# Fitting a nanobody to a winged helix-turn-helix protein

How do you grip a surface where charged side chains, exposed backbone and leucines sit side by side? Polar groups need partners to replace the water they lose, while oily ones need a close fit. That is the problem posed by this site on a winged helix-turn-helix domain-containing protein from Deinococcus malanensis.

Target: MPVPTYDELLEPTVHALQDLGGQATNTEIEQRVIERLSLSEDVVREPHGTTGQTSLAYRLAWARTYLKTSGYLQRVSTGVWQLTPEGLQATTVDPAQVKQMVRN

Starting nanobody: QVQLVESGGALVQPGGSLRLSCAASGFTISGYAMRWYRQAPGKEREWVAGMGPLGDLISYEDSVKGRFTISRDDARNTVYLQMNSLKPEDTAVYYCNVLQSSSYWGQGTQVTVSS

Structure prediction before any mutation:
Amino acid sequence: MPVPTYDELLEPTVHALQDLGGQATNTEIEQRVIERLSLSEDVVREPHGTTGQTSLAYRLAWARTYLKTSGYLQRVSTGVWQLTPEGLQATTVDPAQVKQMVRN
Amino acid sequence: QVQLVESGGALVQPGGSLRLSCAASGFTISGYAMRWYRQAPGKEREWVAGMGPLGDLISYEDSVKGRFTISRDDARNTVYLQMNSLKPEDTAVYYCNVLQSSSYWGQGTQVTVSS
Repeated sequence: MPVPTYDELLEPTVHALQDLGGQATNTEIEQRVIERLSLSEDVVREPHGTTGQTSLAYRLAWARTYLKTSGYLQRVSTGVWQLTPEGLQATTVDPAQVKQMVRN
Repeated sequence: QVQLVESGGALVQPGGSLRLSCAASGFTISGYAMRWYRQAPGKEREWVAGMGPLGDLISYEDSVKGRFTISRDDARNTVYLQMNSLKPEDTAVYYCNVLQSSSYWGQGTQVTVSS
């Protein structure tokens, strides 16, 4: 099973934050997404280059950036995220719509 | 100065019930997301239930839905986890958690479900 693309991580990221009470750290979001998607150890450990960062962590960072720009998330402080009112209400997240909002 | 103290863990038979309490001090729980986690022997700590800052956004891990209920009493500055229909796989140390600028944890309370 390949590491999810950032498109595939958009909706699970919003749901993870909803599970965690609307606010969460990067690490908490990642752990909750792993649980929601039942990701295997191999997927979770897949490295991103030689930086010590995993591919999952790298792609989740991009997912959070897209969700922020498209109005689902806002940054509270370094490494801490909060759902916007739109994010609190969301049941689904359409990757195509998110990408369009990010591009102008 | 943030402290969370869990209590109410016990040994119970399968099908039994327990209510866990998480007494908070050094902050007022209203306005913060509050969570319950658990850690079974030899496993990583896992999320069980969460509650949003206004007592909203209540969510549960699939394996506990319909059996566990998170709630809070703002006047007592306490979060609760009512656990019904307990199963042996619910055996774990249960932790209360709050997120402010960083995550804070209690010491945990042991729940053992055994026939």

Numbering runs sequentially along each chain, with no antibody scheme. All structures and outcomes here come from computation, not measurement.

At the start, binder R35 forms a salt bridge with target E28 and hydrogen bonds to the target backbone, while binder S103 also hydrogen bonds to E28. Framework residue W47 lies against target D19, L20 and R32. The binder's A33 meets target G21, its L57 meets L88, its S59 meets D19, and its L99 covers Q23 and A24.

Each variant adds one binder mutation to the incumbent, the best design so far.

## 1. Position 50, CDR2

With G to R at position 50, the interface is predicted to bind worse. Glycine only grazes target D19, and arginine leaves the binder without a reliable pose. Despite the complementary charge nearby, there may be too little room.

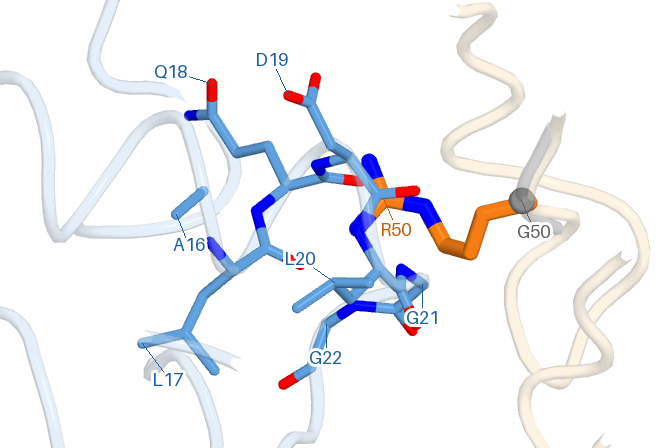
G to R at position 50, overlaid on the earlier pose near target D19 and L20, with the old side chain gray, the new orange and target residues blue. Only one of the repeated predictions is pictured each time, with dashes for its possible hydrogen bonds; only those that persist from model to model count as bonds in the text.

## 2. Position 99, CDR3

Against the incumbent, L to Y at position 99 loses on predicted binding. Leucine rests on target Q23 and A24, whereas tyrosine's placement is uncertain. Its broad ring may fit this strand poorly.

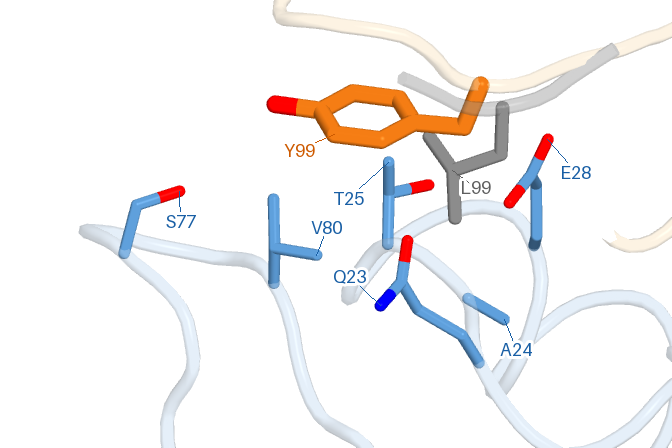
L to Y at position 99, beside target Q23, A24 and T25.

## 3. Position 57, CDR2

Changing L to I at position 57 would be expected to compromise binding. Leucine touches target L88, but its isomer yields no dependable pose. Both are oily, so shape probably matters.

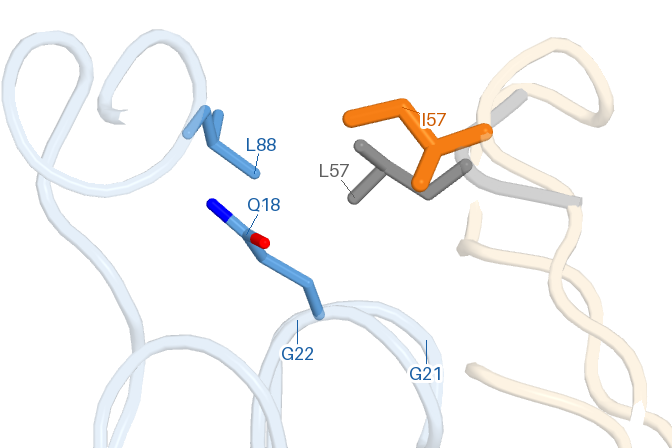
L to I at position 57, overlaid on the earlier pose near target Q18 and L88.

## 4. Position 97, CDR3

With N to Y at position 97, modelled binding is weaker than the incumbent's. Asparagine just brushes target E28, and the variant cannot be placed confidently. The ring may crowd the interface.

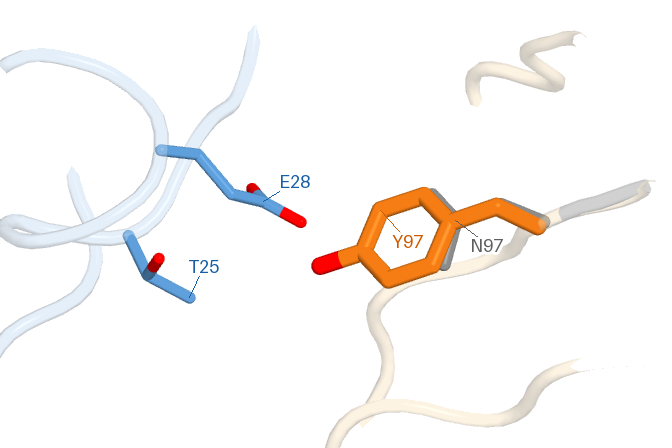
N to Y at position 97, overlaid near target T25 and E28.

## 5. Position 51, CDR2

With M to N at position 51, the interface is predicted to bind about the same. Either residue scarcely reaches target G21, which may explain the indifference. The incumbent keeps M51.

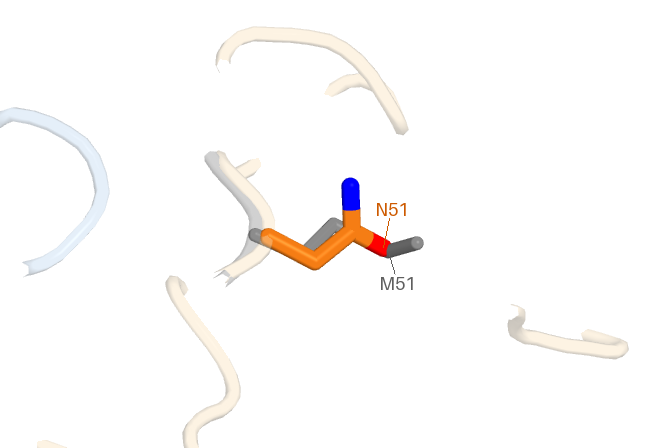
M to N at position 51, with no target residue close enough to draw.

## 6. Position 103, CDR3

S to D at position 103 is expected to lose to the incumbent. Serine hydrogen bonds to target E28, while aspartate gives no trustworthy pose. Replacing a donor with a negative charge plausibly repels that glutamate.

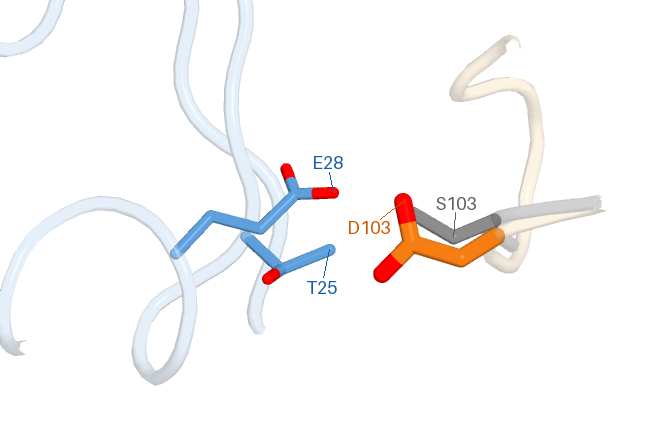
S to D at position 103, overlaid near target T25 and E28.

## 7. Position 59, CDR2

Changing S to K at position 59 would be expected to improve binding. Serine touches target D19, and the longer lysine lies against both Q18 and D19. Extra reach probably helps, and so might a positive charge near aspartate, although no salt bridge appears. K59 is carried forward.

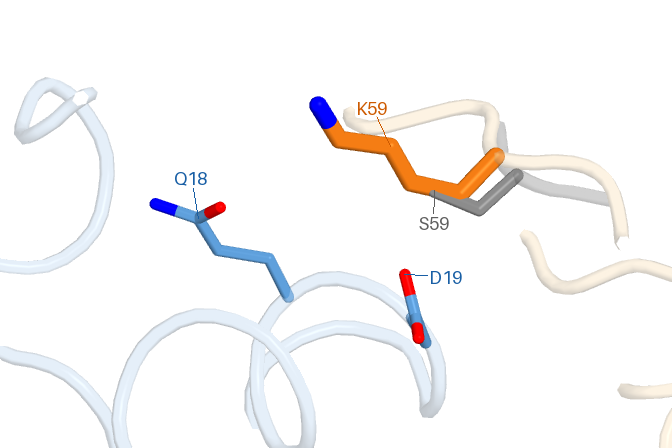
S to K at position 59, beside target Q18 and D19.

## 8. Position 99, CDR3

With L to P at position 99, computed binding is far weaker than the new incumbent's. No reliable arrangement replaces leucine's contact with target Q23 and A24. Proline restricts the backbone and may distort the loop.

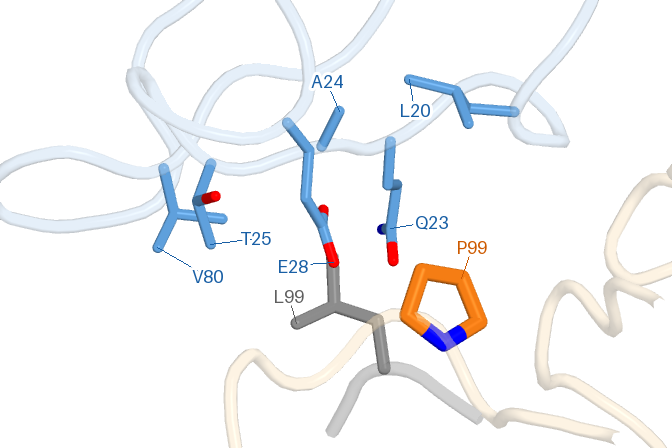
L to P at position 99, overlaid near target Q23 and A24.

## 9. Position 35, CDR1

With R to Y at position 35, the interface is predicted to bind far worse. Arginine pairs with target E28, leans on L20 and hydrogen bonds to the backbone of L20 and Q23. Tyrosine gives no convincing pose, probably because a neutral ring with one hydroxyl cannot do all those jobs.

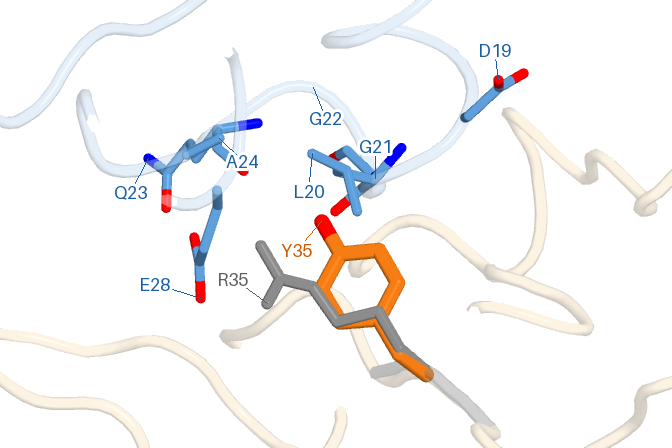
R to Y at position 35, overlaid near target L20, Q23 and E28.

## 10. Position 99, CDR3

Against the incumbent, L to H at position 99 loses heavily on predicted binding. The pose is uncertain, but a flat, polar ring may be a poor substitute for leucine against target Q23 and A24.

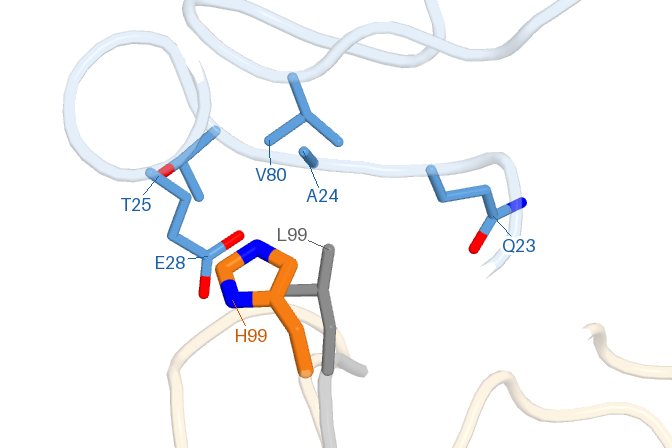
L to H at position 99, overlaid near target Q23 and A24.

## 11. Position 50, CDR2

Changing G to N at position 50 would be expected to compromise binding severely. Glycine's faint contact with target D19 gives way to an unresolved pose. Even a modest side chain may be too much here.

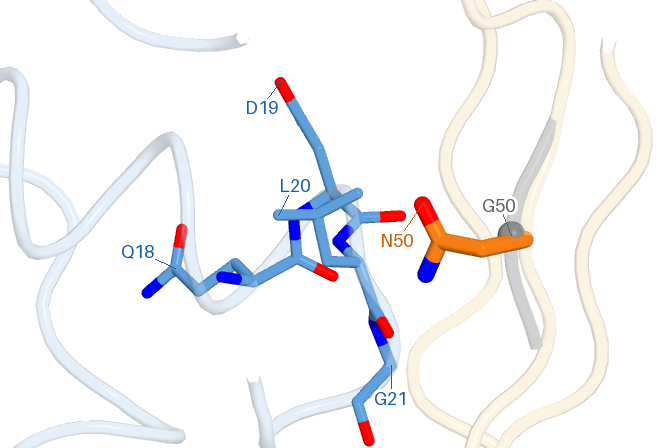
G to N at position 50, overlaid near target D19 and L20.

## 12. Position 99, CDR3

With L to Y at position 99, now alongside K59, modelled binding is far weaker than the incumbent's. Tyrosine again finds no clear seat where leucine covers target Q23 and A24, so the lysine does not rescue it.

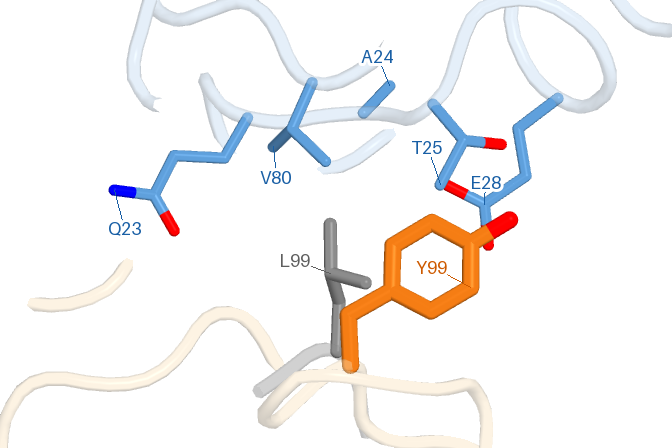
L to Y at position 99, overlaid near target Q23 and A24.

## 13. Position 52, CDR2

With G to N at position 52, the interface is predicted to bind far better. The binder's glycine hardly reaches target G21, whereas asparagine settles against it. G21 has no side chain, so asparagine may fill space over its exposed backbone. The gain comes even though binder L57 loses contact with target L88. N52 joins K59 in the incumbent.

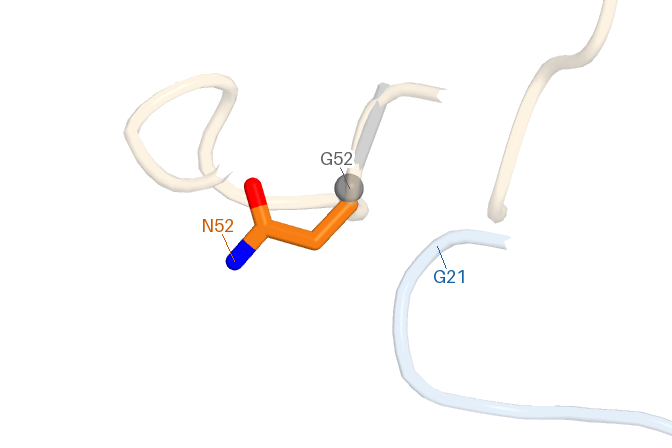
G to N at position 52, beside target G21.

## 14. Position 57, CDR2

L to F at position 57 is expected to beat the incumbent. Leucine now rests on target Q18, and phenylalanine keeps that contact while regaining L88. The ring seems long enough to span the gap and give the target's leucine an oily partner. F57 is carried forward.

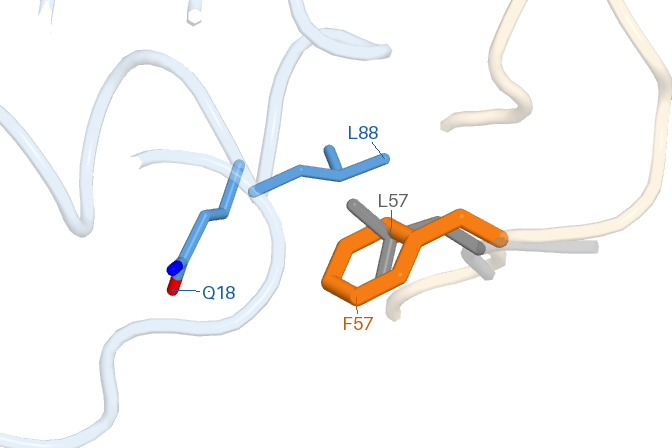
L to F at position 57, beside target Q18 and L88.

## 15. Position 52, CDR2

Changing N to D at position 52 would be expected to damage binding badly. Asparagine sits against target G21, but the similarly sized aspartate has no dependable pose. Burying a charge against backbone may cost much more than burying a neutral amide.

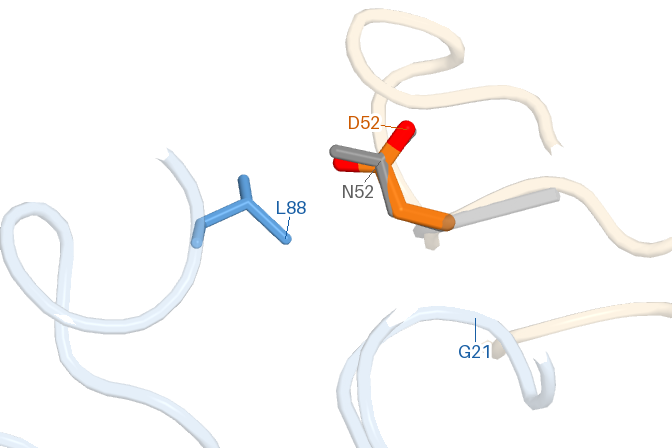
N to D at position 52, overlaid near target G21 and L88.

## 16. Position 50, CDR2

With G to P at position 50, computed binding is far weaker than the incumbent's. Where glycine skims target D19, proline presses on L20 and G21. Binder F57 gains contact with G21, and binder K59 forms a salt bridge with D19.

However, the binder's A33 leaves target G21, its R35 stops leaning on L20, and its W47 loses a hydrogen bond to the D19 backbone. Binder E44 also approaches the like-charged target E35. Proline appears to shift the interface at a cost the new contacts cannot repay.

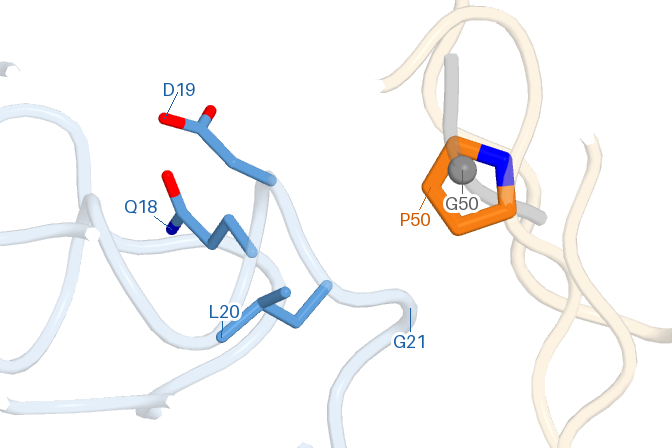
G to P at position 50, beside target D19, L20 and G21.

## 17. Position 99, CDR3

With L to V at position 99, predicted binding is essentially unchanged. In the incumbent, leucine reaches target T25 as well as Q23 and A24. Valine gives up T25, but binder A33 gains packing and a backbone hydrogen bond with Q23, which may compensate. L99 stays.

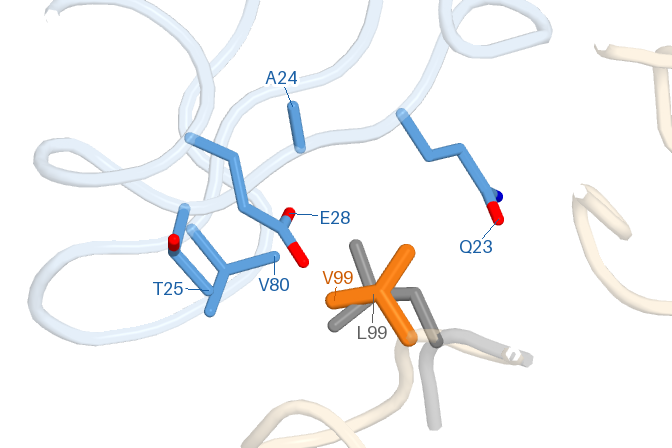
L to V at position 99, beside target Q23, A24 and T25.

## 18. Position 97, CDR3

Against the incumbent, N to F at position 97 loses by a wide margin on predicted binding. Asparagine only grazes target E28, yet phenylalanine leaves the pose unresolved. As with tyrosine, bulk is a plausible cause.

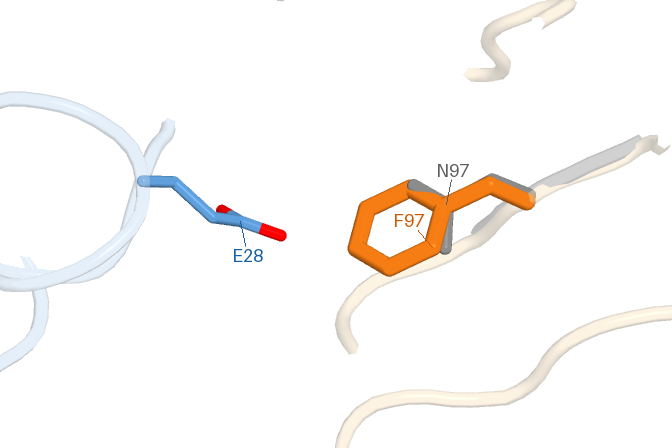
N to F at position 97, overlaid near target E28.

## 19. Position 57, CDR2

Changing F to W at position 57 would be expected to weaken binding sharply. Tryptophan keeps target L88 but loses Q18, and binder K59 loses Q18 too. The larger ring may disturb its neighbour as well as its own fit.

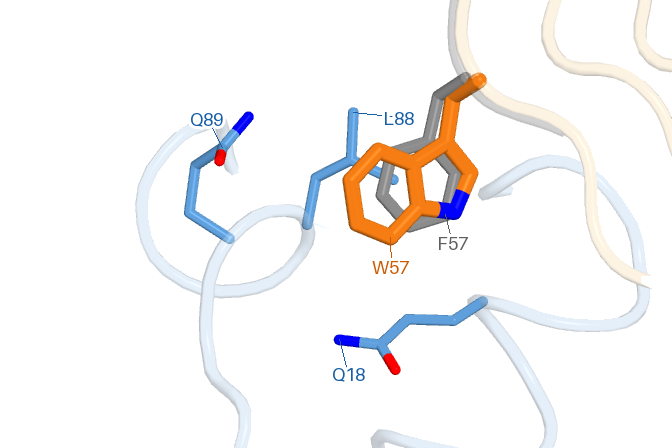
F to W at position 57, beside target Q18, L88 and Q89.

## What this target wants

The best design combines S to K at position 59, G to N at position 52 and L to F at position 57, all in CDR2. It is predicted to bind far better than the start, with a confidently modelled interface.

Final nanobody: QVQLVESGGALVQPGGSLRLSCAASGFTISGYAMRWYRQAPGKEREWVAGMNPLGDFIKYEDSVKGRFTISRDDARNTVYLQMNSLKPEDTAVYYCNVLQSSSYWGQGTQVTVSS

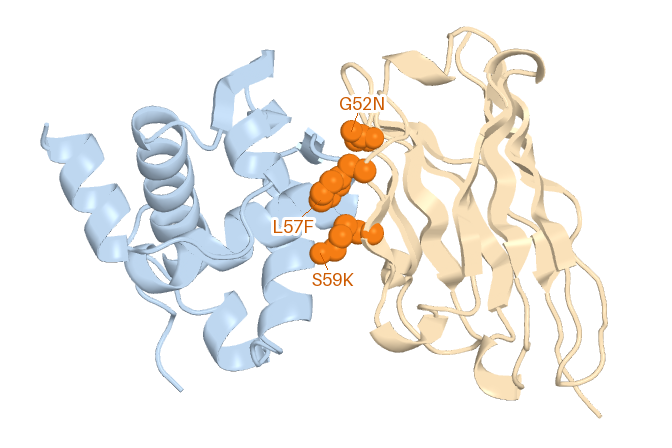
The final complex, with the target pale blue, the binder pale orange and the changed side chains as orange spheres.

The predictions favor hydrogen bond donors facing target E28: binder R35, which also holds the target backbone, and binder S103. Binder W47 and A33 add contacts around target D19 to G21, though neither is tested by mutation.

Around that core, they favor a neutral amide at binder position 52 against target G21, phenylalanine at 57 spanning target Q18 and L88, and lysine at 59 along target Q18 and D19. Position 99 suits a branched aliphatic side chain, leucine or valine, over target Q23 and A24.

On the binder, the predictions argue against aspartate at 52 or 103, tyrosine at 35, aromatic rings at 97 or 99, proline at 99, and replacing G50. At 57, both isoleucine and tryptophan lose ground, which suggests choosing a hydrophobic side chain for its shape rather than its size alone.